Biochemist: A proline near the end of a strand marks this site on the target, a DUF1330 domain-containing protein from Actinomycetes. The target sequence is: MTVQTVQLCVLLWARPGAAEALVAYEDKVLALLGEHGGRLVQRARADGADGRPDEIQLIEFASQEGYEGYMADPRRTALAGERDAAIARTDLYPVELAK

The binder is an antibody Fv, with heavy (HC) and light (LC) chains each numbered sequentially. It starts as: VH: QVQLVQSGAEVKKPGASVKVSCKAFGYTFIAYYMHWVRQAPGQGLEWVGWIDPETGETRYAQKFQGRVTMTRDTSISTAYMELSRLRSDDTAVYYCARGNFRLRLALDSWGQGTMVTVSS VL: DIQMTQSPSSVSASVGDRVTIACQASQYINNRLNWYQQRPGKAPQLLIYKASNLYSGVPSRFSGSGSGTDFTLTINSLQPEDFATYYCQQVYSIPSTFGGGTKLEIK

Co-folded model of the target and the binder:
């Protein structure tokens, strides 16, 4: 039935002293998006001040199947230890990307 | 076929704890938040909280903060909800339900429910 | 917290009737409202998400409308399987909250 597009906002907070590790982990996993019909619409680095995130990402997948494939990709899931060591908090929200 | 299968009914005394399991089938477990919702006999639905199965992060309704713990085991695609210091007004059916980001966080698949009875 | 008020709490109707169920939020929730059906002894099932979007496999006799604070679920030409309890849910803010339910009974 439906438009299959999945549009997400990701907010990321690094663990203390792990800002570089967060970027390194995200570089690896974001590189996998294209193989799953995903794209990084925008990536913003922030300073984490006053409880704000260290990184903000807008991501779009052409389909729900692509999104699920990305999440289940063994190359991504194998990096869970690196993610847990670098990232203290992840907020994931559906969005509608405006033009 | 998306399916959520919950553990069986529990009878507990006040002050005890209960841990309910919810095993997921037919979809990528870590791609969706797992919600917990309860329903006291003859009453409506009450949201307890959610867990992100990928990261283990949780959010709880304030009234359960300090008494509820949600966890998961990604190797067996199973989510858990533990409620401690039980009281008689915790008697309810507890449901797990999958939150779907494409559907604006709608709960598009529900477990069969687990009856938890707290009586002295 | 956002309180969700459903009305009526119950309604009696016959097969073939048209029924309308209302849901009101205590504050603005845009269109972040879902509707669920719960048959006796069963888990709830998603009917409508984002106020007006029919979930896959839900019959077209169900429809939703509204935005802001006032929402409506409409069932056209009731069928025997539609006699159940209906809940609205806001997903605008945490904690997510449900309406008190509307029980649809056979007349």
């Amino acid at each position: 039935m439906t438009v299959q597009t999945v549009q997400l906002c990701v907010l990321l907070w690094a663990r203390p002293g792990a800002a570089e590790a967060l970027v390194a982990y995200e570089d690896k996993v974001l590189a996998l998006l294209g193989e799953h019909g995903g794209r990084l619409v925008q990536r913003a680095r922030a300073d984490g001040a006053d409880g704000r995130p260290d990184e903000i990402q807008l991501i779009e997948f052409a389909s729900q199947e692509g999104y699920e494939g990305y999440m289940a990709d063994p190359r991504r899931t194998a990096l869970a230890g690196e993610r847990d060591a670098a990232i203290a908090r992840t907020d994931l929200y559906p969005v509608e990307l405006a033009k | 076929q998306v399916q959520l299968v919950q553990s069986g009914a529990e009878v507990k005394k006040p002050g005890a704890s209960v841990k309910v399991s919810c095993k997921a089938f037919g979809y990528t477990f870590i791609a969706y938040y797992m919600h917990w919702v309860r329903q006291a006999p003859g009453q409506g639905l009450e949201w307890v909280g959610w867990i992100d199965p990928e990261t283990g992060e949780t959010r709880y309704a304030q009234k359960f903060q300090g008494r509820v713990t949600m966890t998961r085991d990604t190797s067996i695609s199973t989510a858990y909800m533990e409620l401690s210091r039980l009281r008689s007004d915790d008697t309810a059916v507890y449901y797990c339900a999958r939150g779907n980001f494409r559907l604006r966080l709608a709960l598009d698949s529900w477990g069969q429910g687990t009856m938890v009875t707290v009586s002295s | 917290d956002i309180q969700m008020t459903q009305s009526p709490s119950s309604v009696s109707a016959s097969v073939g009737d048209r029924v309308t169920i209302a849901c009101q939020a205590s504050q603005y929730i845009n269109n972040r409202l879902n509707w669920y059906q719960q048959r006796p002894g069963k888990a709830p099932q998603l009917l409508i998400y984002k106020a007006s979007n029919l979930y896959s496999g839900v019959p077209s006799r169900f429809s939703g409308s509204g935005s802001g604070t006032d929402f409506t679920l409409t069932i056209n030409s009731l069928q025997p399987e539609d006699f159940a309890t209906y809940y609205c849910q806001q997903v605008y803010s945490i904690p997510s909250t449900f309406g008190g339910g509307t029980k649809l009974e056979i007349k």

Structural biologist: That is target P94, on a surface that extends across strands, loops and helices. All structures and binding outcomes here are computed rather than measured.

Biochemist: What does HC I30V do to binding?

Structural biologist: Predicted binding falls sharply. HC I30, in CDR-H1, only grazes target M71, R76 and T77, yet with valine, one carbon smaller, the complex cannot be placed reliably. Such light contacts don't explain so large a loss.

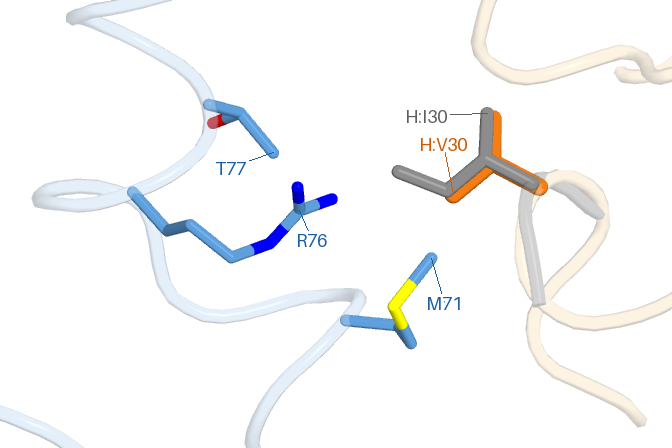
HC I30V beside target M71, R76 and T77, with the old side chain gray, the new one orange and target residues blue. Each close-up shows one of several predicted models, with close polar atoms joined by dashes; the text goes by what most predictions agree on, which may be fewer bonds.

Biochemist: Would you expect HC E54Y/R59N to help engagement?

Structural biologist: No, it should hinder it badly. In CDR-H2, HC E54 forms salt bridges with target R76 and R83, while HC R59 pairs with target D91, though close to the like-charged target R89. The mutant removes both charges and has no dependable pose. This pair alone cannot apportion the blame.

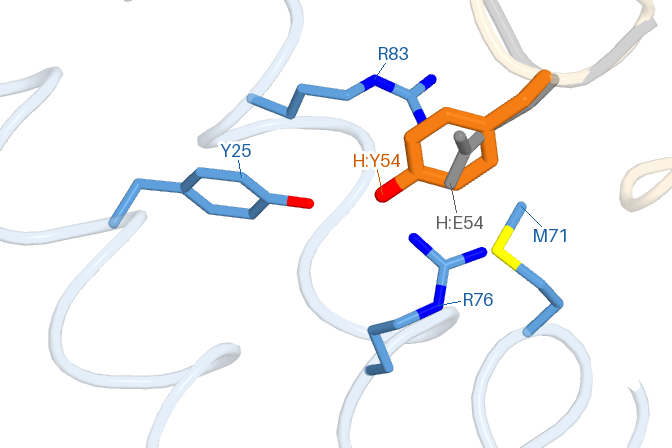
HC E54Y, overlaid on the earlier pose, near target Y25, M71, R76 and R83.

Biochemist: Does HC E54Y alone give better affinity than the best design so far?

Structural biologist: No, predicted affinity is far poorer. Besides its salt bridges, HC E54 rests against target R83 and shares a backbone hydrogen bond with it. No clear arrangement emerges for tyrosine, but I infer that a neutral ring cannot replace a carboxylate between arginines.

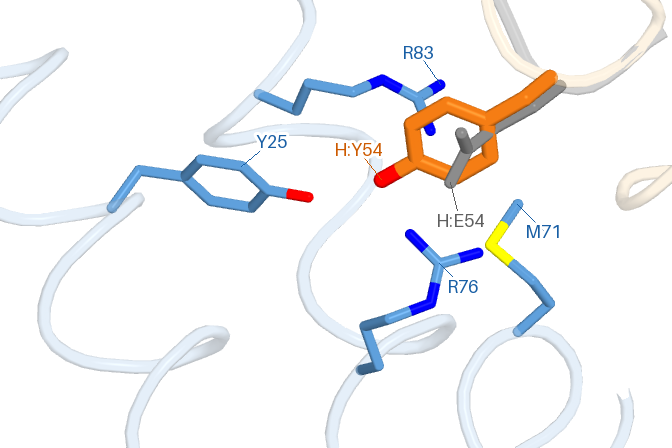
HC E54Y alone, overlaid on the earlier pose, near target M71, R76 and R83.

Biochemist: Rank HC E57K against the best design so far.

Structural biologist: The starting design is predicted to bind far more strongly. HC E57, in CDR-H2, lies against target R89 and T90 and hydrogen-bonds to the latter's backbone. Lysine might seem suited to the nearby target D91, but it would also bring positive charge toward target R89. Without a trustworthy pose, that explanation is tentative.

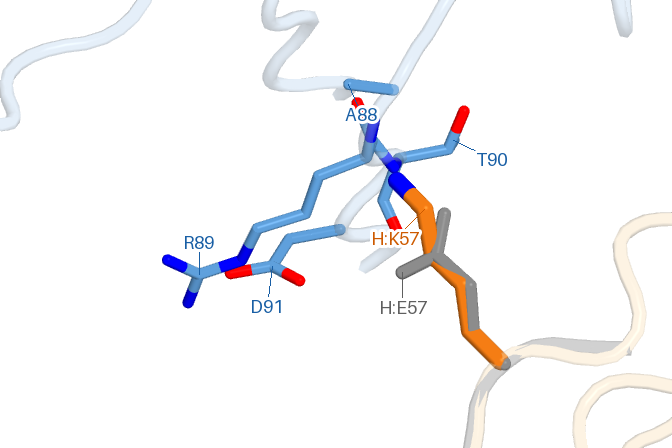
HC E57K, overlaid on the earlier pose, beside target R89, T90 and D91.

Biochemist: Is it fair to say HC F101W outperforms the best design so far?

Structural biologist: No, it underperforms heavily in the predictions. HC F101, in CDR-H3, sits on a hydrophobic strand patch of target L8, L92 and P94. The mutant finds no convincing fit, suggesting that tryptophan's larger ring lacks room.

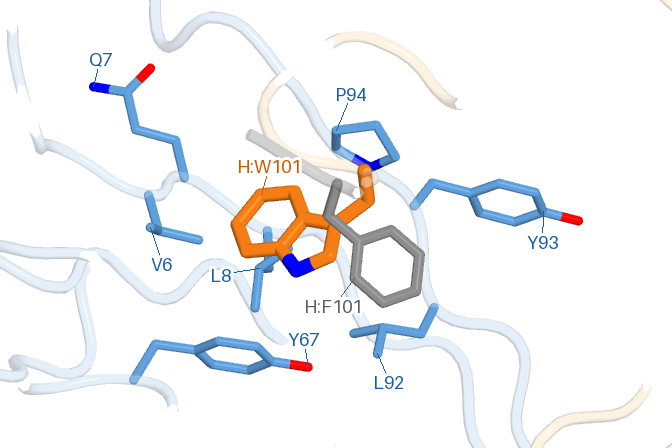
HC F101W, overlaid on the earlier pose, among target L8, Y67, L92 and P94.

Biochemist: Does HC Y32W/E54H/E57I diminish or enhance binding?

Structural biologist: It greatly diminishes modelled binding, leaving the pose uncertain. HC Y32, in CDR-H1, hydrogen-bonds to target Q64 and E68, and tryptophan lacks its hydroxyl. Histidine removes the negative charge facing target R76 and R83, and isoleucine's side chain cannot bond to the target T90 backbone. Any of these could contribute.

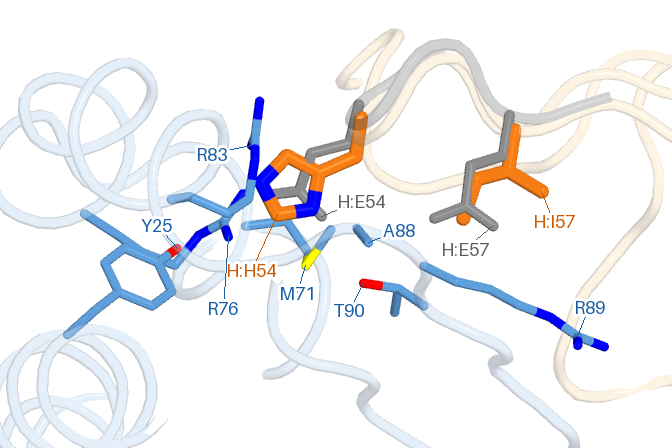
HC E54H/E57I, overlaid on the earlier pose, near target R76, R83, R89 and T90.

Biochemist: Summarise the consequence of HC T55E/LC L54V.

Structural biologist: Much weaker predicted binding, with no reliable geometry. HC T55, in CDR-H2, brushes target R83 and T90, while LC L54, in CDR-L2, makes no lasting contact. Another acid between HC E54 and E57 may crowd negative charge, but I cannot exclude an indirect LC effect.

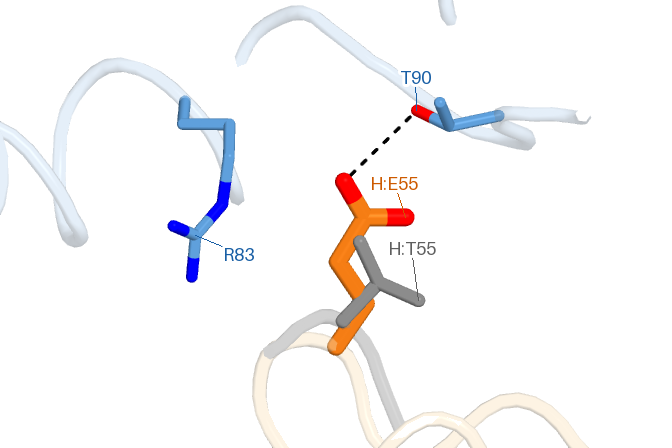
HC T55E beside target R83 and T90.

Biochemist: Should HC A31M/R104N help the binder engage?

Structural biologist: No, I expect it to hinder engagement severely. HC A31, in CDR-H1, nestles against target Y67 and M71, with a backbone hydrogen bond to the tyrosine. HC R104, in CDR-H3, runs along target P94, V95 and E96, bonding to the valine's backbone and pairing with the glutamate. Methionine may crowd the helix, or asparagine may fall short; the unresolved complex cannot tell us.

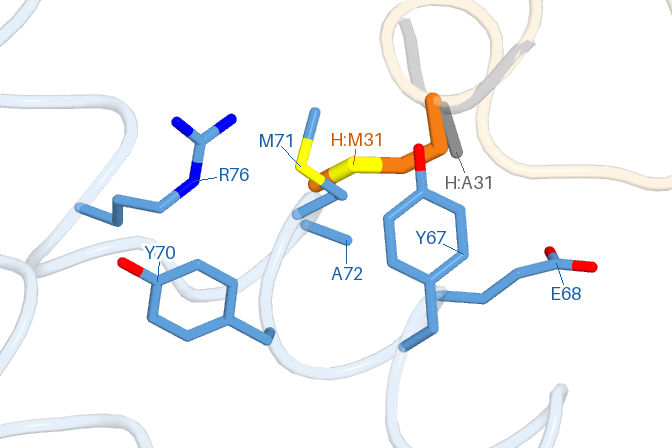
HC A31M, overlaid on the earlier pose, against target Y67, E68 and M71.

Biochemist: Does HC I30L/F101Y improve affinity?

Structural biologist: No, computed affinity is much poorer, and no pose is dependable. Leucine reshapes the light contact near target M71, while tyrosine adds a hydroxyl at the patch around target L8 and L92. Burying that polar group could be costly, but neither edit is isolated.

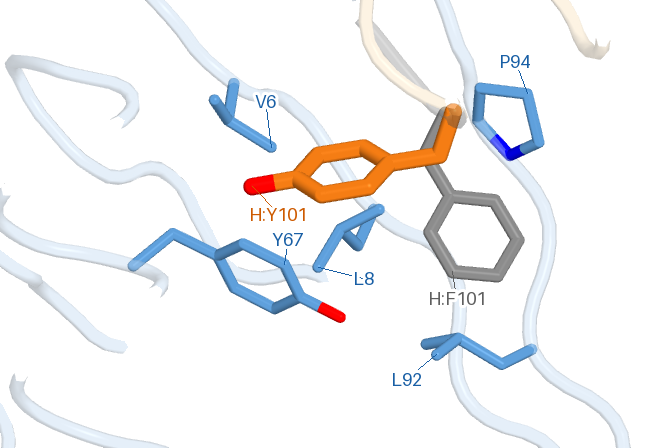
HC F101Y, overlaid on the earlier pose, among target L8, Y67, L92 and P94.

Biochemist: Which binds more strongly, HC L105Y or the best design so far?

Structural biologist: The starting design, by a wide predicted margin. HC L105, in CDR-H3, leans on target P94 alongside HC F101. The mutant's placement is unclear, but tyrosine is plausibly too bulky or polar to share that proline.

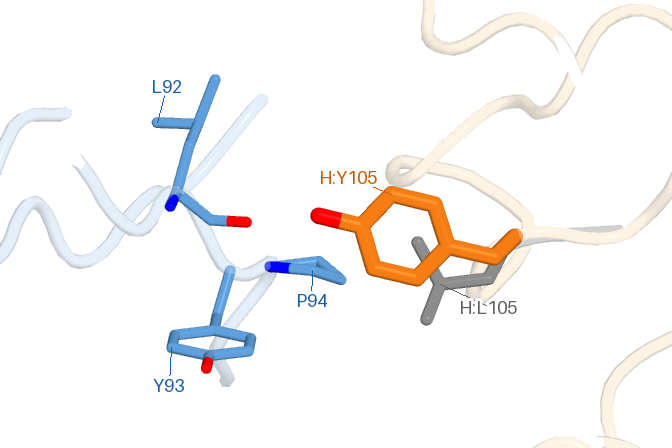
HC L105Y, overlaid on the earlier pose, beside target L92, Y93 and P94.

Biochemist: Would you say HC E54W outperforms the best design so far?

Structural biologist: No, it is predicted to fall far behind, with no settled binding mode. Like tyrosine, tryptophan gives up the salt bridges to target R76 and R83. Aromatic rings can stack on arginine, but here that seems a poor substitute for charge pairing.

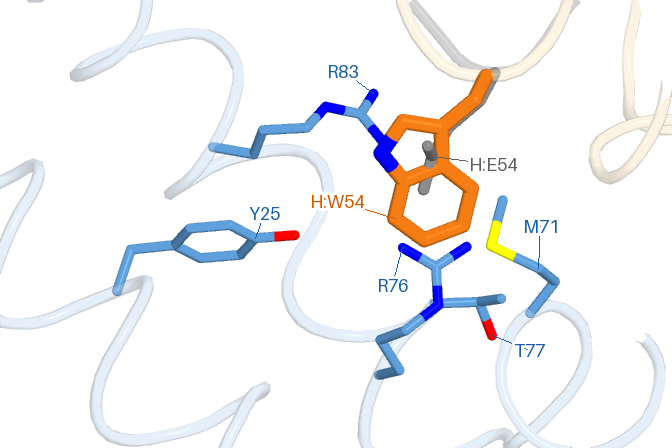
HC E54W, overlaid on the earlier pose, near target M71, R76 and R83.

Biochemist: Is binding diminished with HC Y33F/T55V/E57Y?

Structural biologist: No, predicted binding is enhanced, and this becomes the best design so far. HC Y57 keeps the packing against target R89 and T90, hydrogen-bonds to the backbone of target A88 and R89 instead of T90, and removes an acid near target D91. HC F33, in CDR-H1, and HC V55 each shed a hydroxyl and a glancing contact with target T90, while still skimming target L92 and R83, respectively. Lower polarity may suit these margins, though no single edit can take the credit.

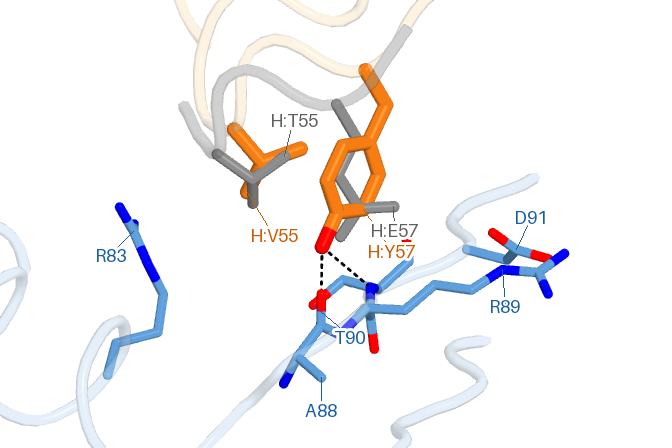
HC T55V/E57Y near target R83, A88, R89, T90 and D91.

Biochemist: On that background, what is the consequence of HC R102A?

Structural biologist: Stronger predicted binding, so the edit carries forward. This CDR-H3 arginine lies against target Q4, V6 and Q64; alanine instead makes a backbone hydrogen bond with target Q64. HC I30 and E54 gain packing against target M71, and HC A31 against target E68, although hydrogen bonds from HC A31, Y32 and Y57 to target Y67, Q64 and A88, respectively, disappear. Less bulk may let the binder settle against the helix.

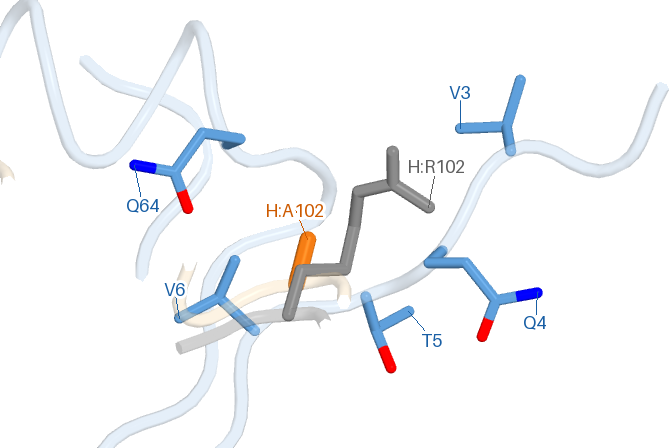
HC R102A beside target Q4, V6 and Q64.

Biochemist: Would you expect HC A102R/R104W to help?

Structural biologist: No, modelled engagement seems unaffected, and neither edit is kept. The restored arginine regains target Q4 and V6. Tryptophan covers target P94, V95 and E96, where HC R104 now reaches only the proline. Meanwhile, HC I30 and E54 lose their packing against target M71, so gains and losses may cancel.

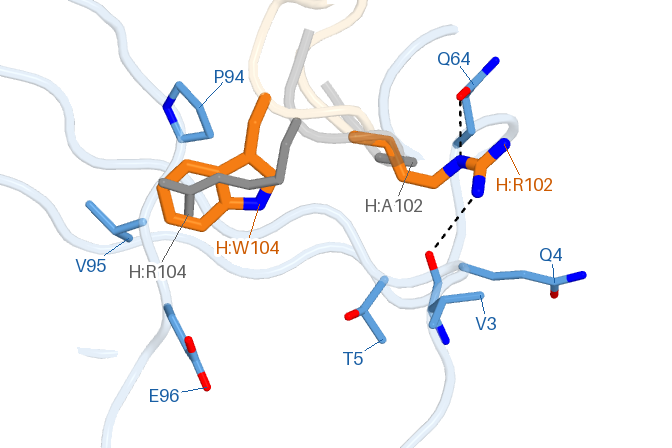
HC A102R/R104W near target Q4, Q64, P94, V95 and E96.

Biochemist: Does HC Y57E give better affinity than the best design so far?

Structural biologist: Yes, better predicted affinity, and glutamate is kept. In this background, HC Y57 only grazes target R89 and D91. Glutamate puts a like charge near target D91, so the contacts don't explain the gain. It does caution against crediting tyrosine for the earlier improvement.

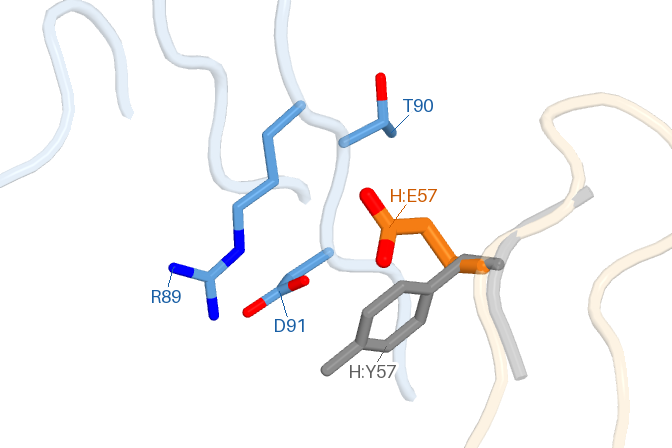
HC Y57E beside target R89, T90 and D91.

Biochemist: How does HC E54L/A102R rank?

Structural biologist: The best design so far is predicted to bind far more strongly. Leucine cannot keep HC E54's salt bridges to target R76 and R83, and arginine adds bulk where HC A102 meets target Q4 and Q64. The pose is unreliable, but since arginine is tolerated there in other designs, I suspect mainly the lost acid.

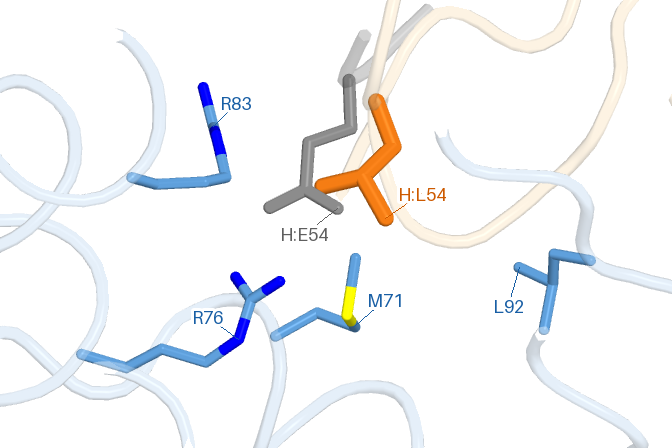
HC E54L, overlaid on the earlier pose, near target M71, R76 and R83.

Biochemist: Does HC R104S outperform the best design so far?

Structural biologist: No, predicted performance is on par, so arginine stays. Serine gives up the packing against target P94 and V95, and HC I30 and E54 slip off target M71. However, LC K50 gains a salt bridge to target E96, and HC A31 and Y32 regain hydrogen bonds to target Y67 and Q64, which may compensate.

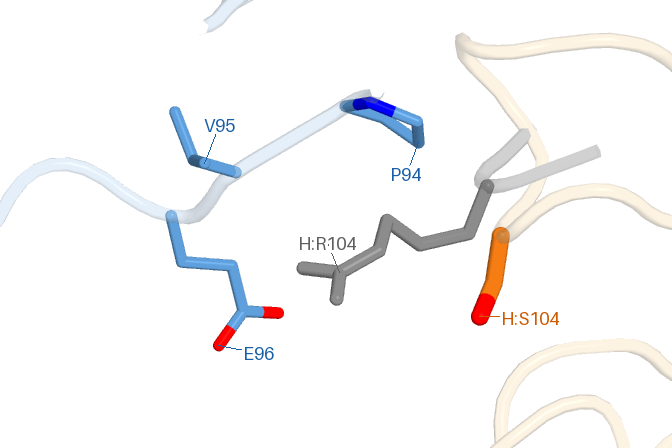
HC R104S beside target P94, V95 and E96.

Biochemist: Is binding diminished with HC F33Q/R104F?

Structural biologist: No, it is enhanced in the predictions, and both edits are kept. HC F104 extends arginine's packing from target P94 and V95 to E96, whereas HC Q33 only brushes target L92, which phenylalanine rests against. LC K50 pairs with target E96, and HC Y32 bonds to target Q64 as HC N100's packing and HC A102's bond there are lost. The ring may cover this stretch while leaving the acid to the LC, but the edits' contributions aren't separated.

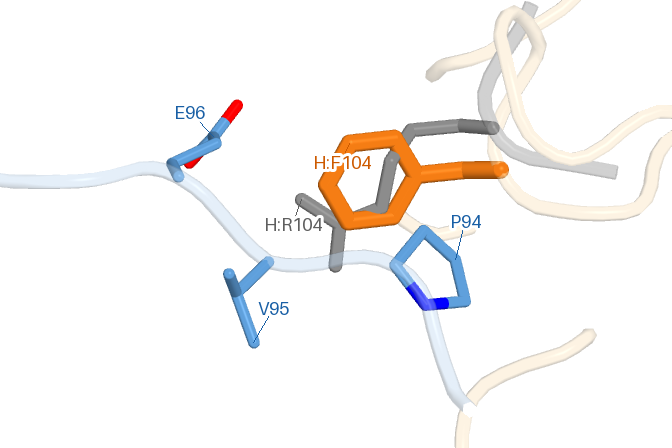
HC R104F beside target P94, V95 and E96.

Biochemist: Which design ranks highest overall?

Structural biologist: The one carrying HC Y33Q/T55V/R102A/R104F, which has a confidently modelled interface and is predicted to bind far better than the start: VH: QVQLVQSGAEVKKPGASVKVSCKAFGYTFIAYQMHWVRQAPGQGLEWVGWIDPEVGETRYAQKFQGRVTMTRDTSISTAYMELSRLRSDDTAVYYCARGNFALFLALDSWGQGTMVTVSS VL: DIQMTQSPSSVSASVGDRVTIACQASQYINNRLNWYQQRPGKAPQLLIYKASNLYSGVPSRFSGSGSGTDFTLTINSLQPEDFATYYCQQVYSIPSTFGGGTKLEIK

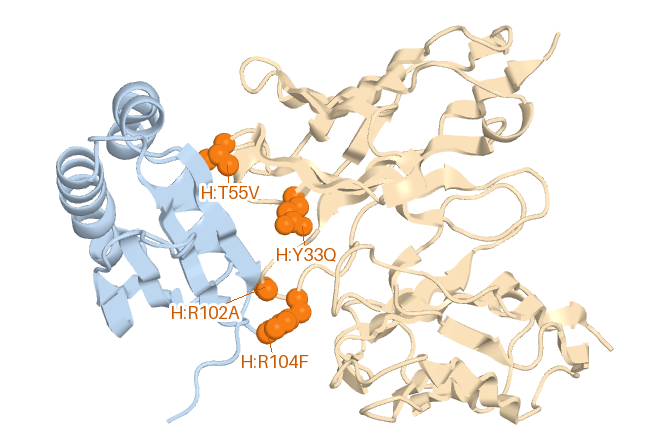
The final complex, with the target pale blue, the binder pale orange and side chains differing from the start as orange spheres.

Biochemist: So what does this target want from a binder?

Structural biologist: The predictions favor glutamate at HC 54, facing target R76 and R83, and closely fitted hydrophobic side chains on the strands: HC F101 on target L8, L92 and P94, with HC L105 sharing the proline. Along the helix, HC T28, I30, A31 and Y32 combine compact packing with hydrogen bonds to target Q64 and E68. HC R59 pairs with target D91, LC R32 and K50 pair with target E96, and LC Y49 bonds to target Q4.

They also favor alanine over arginine at HC 102 and, in that background, glutamate over tyrosine at HC 57. HC 104 appears tolerant, and its phenylalanine, like HC Q33 and V55, is supported only in combination. They argue against replacing the acid at HC 54, enlarging HC 101 or 105, shortening HC I30 to valine, or putting lysine at HC 57.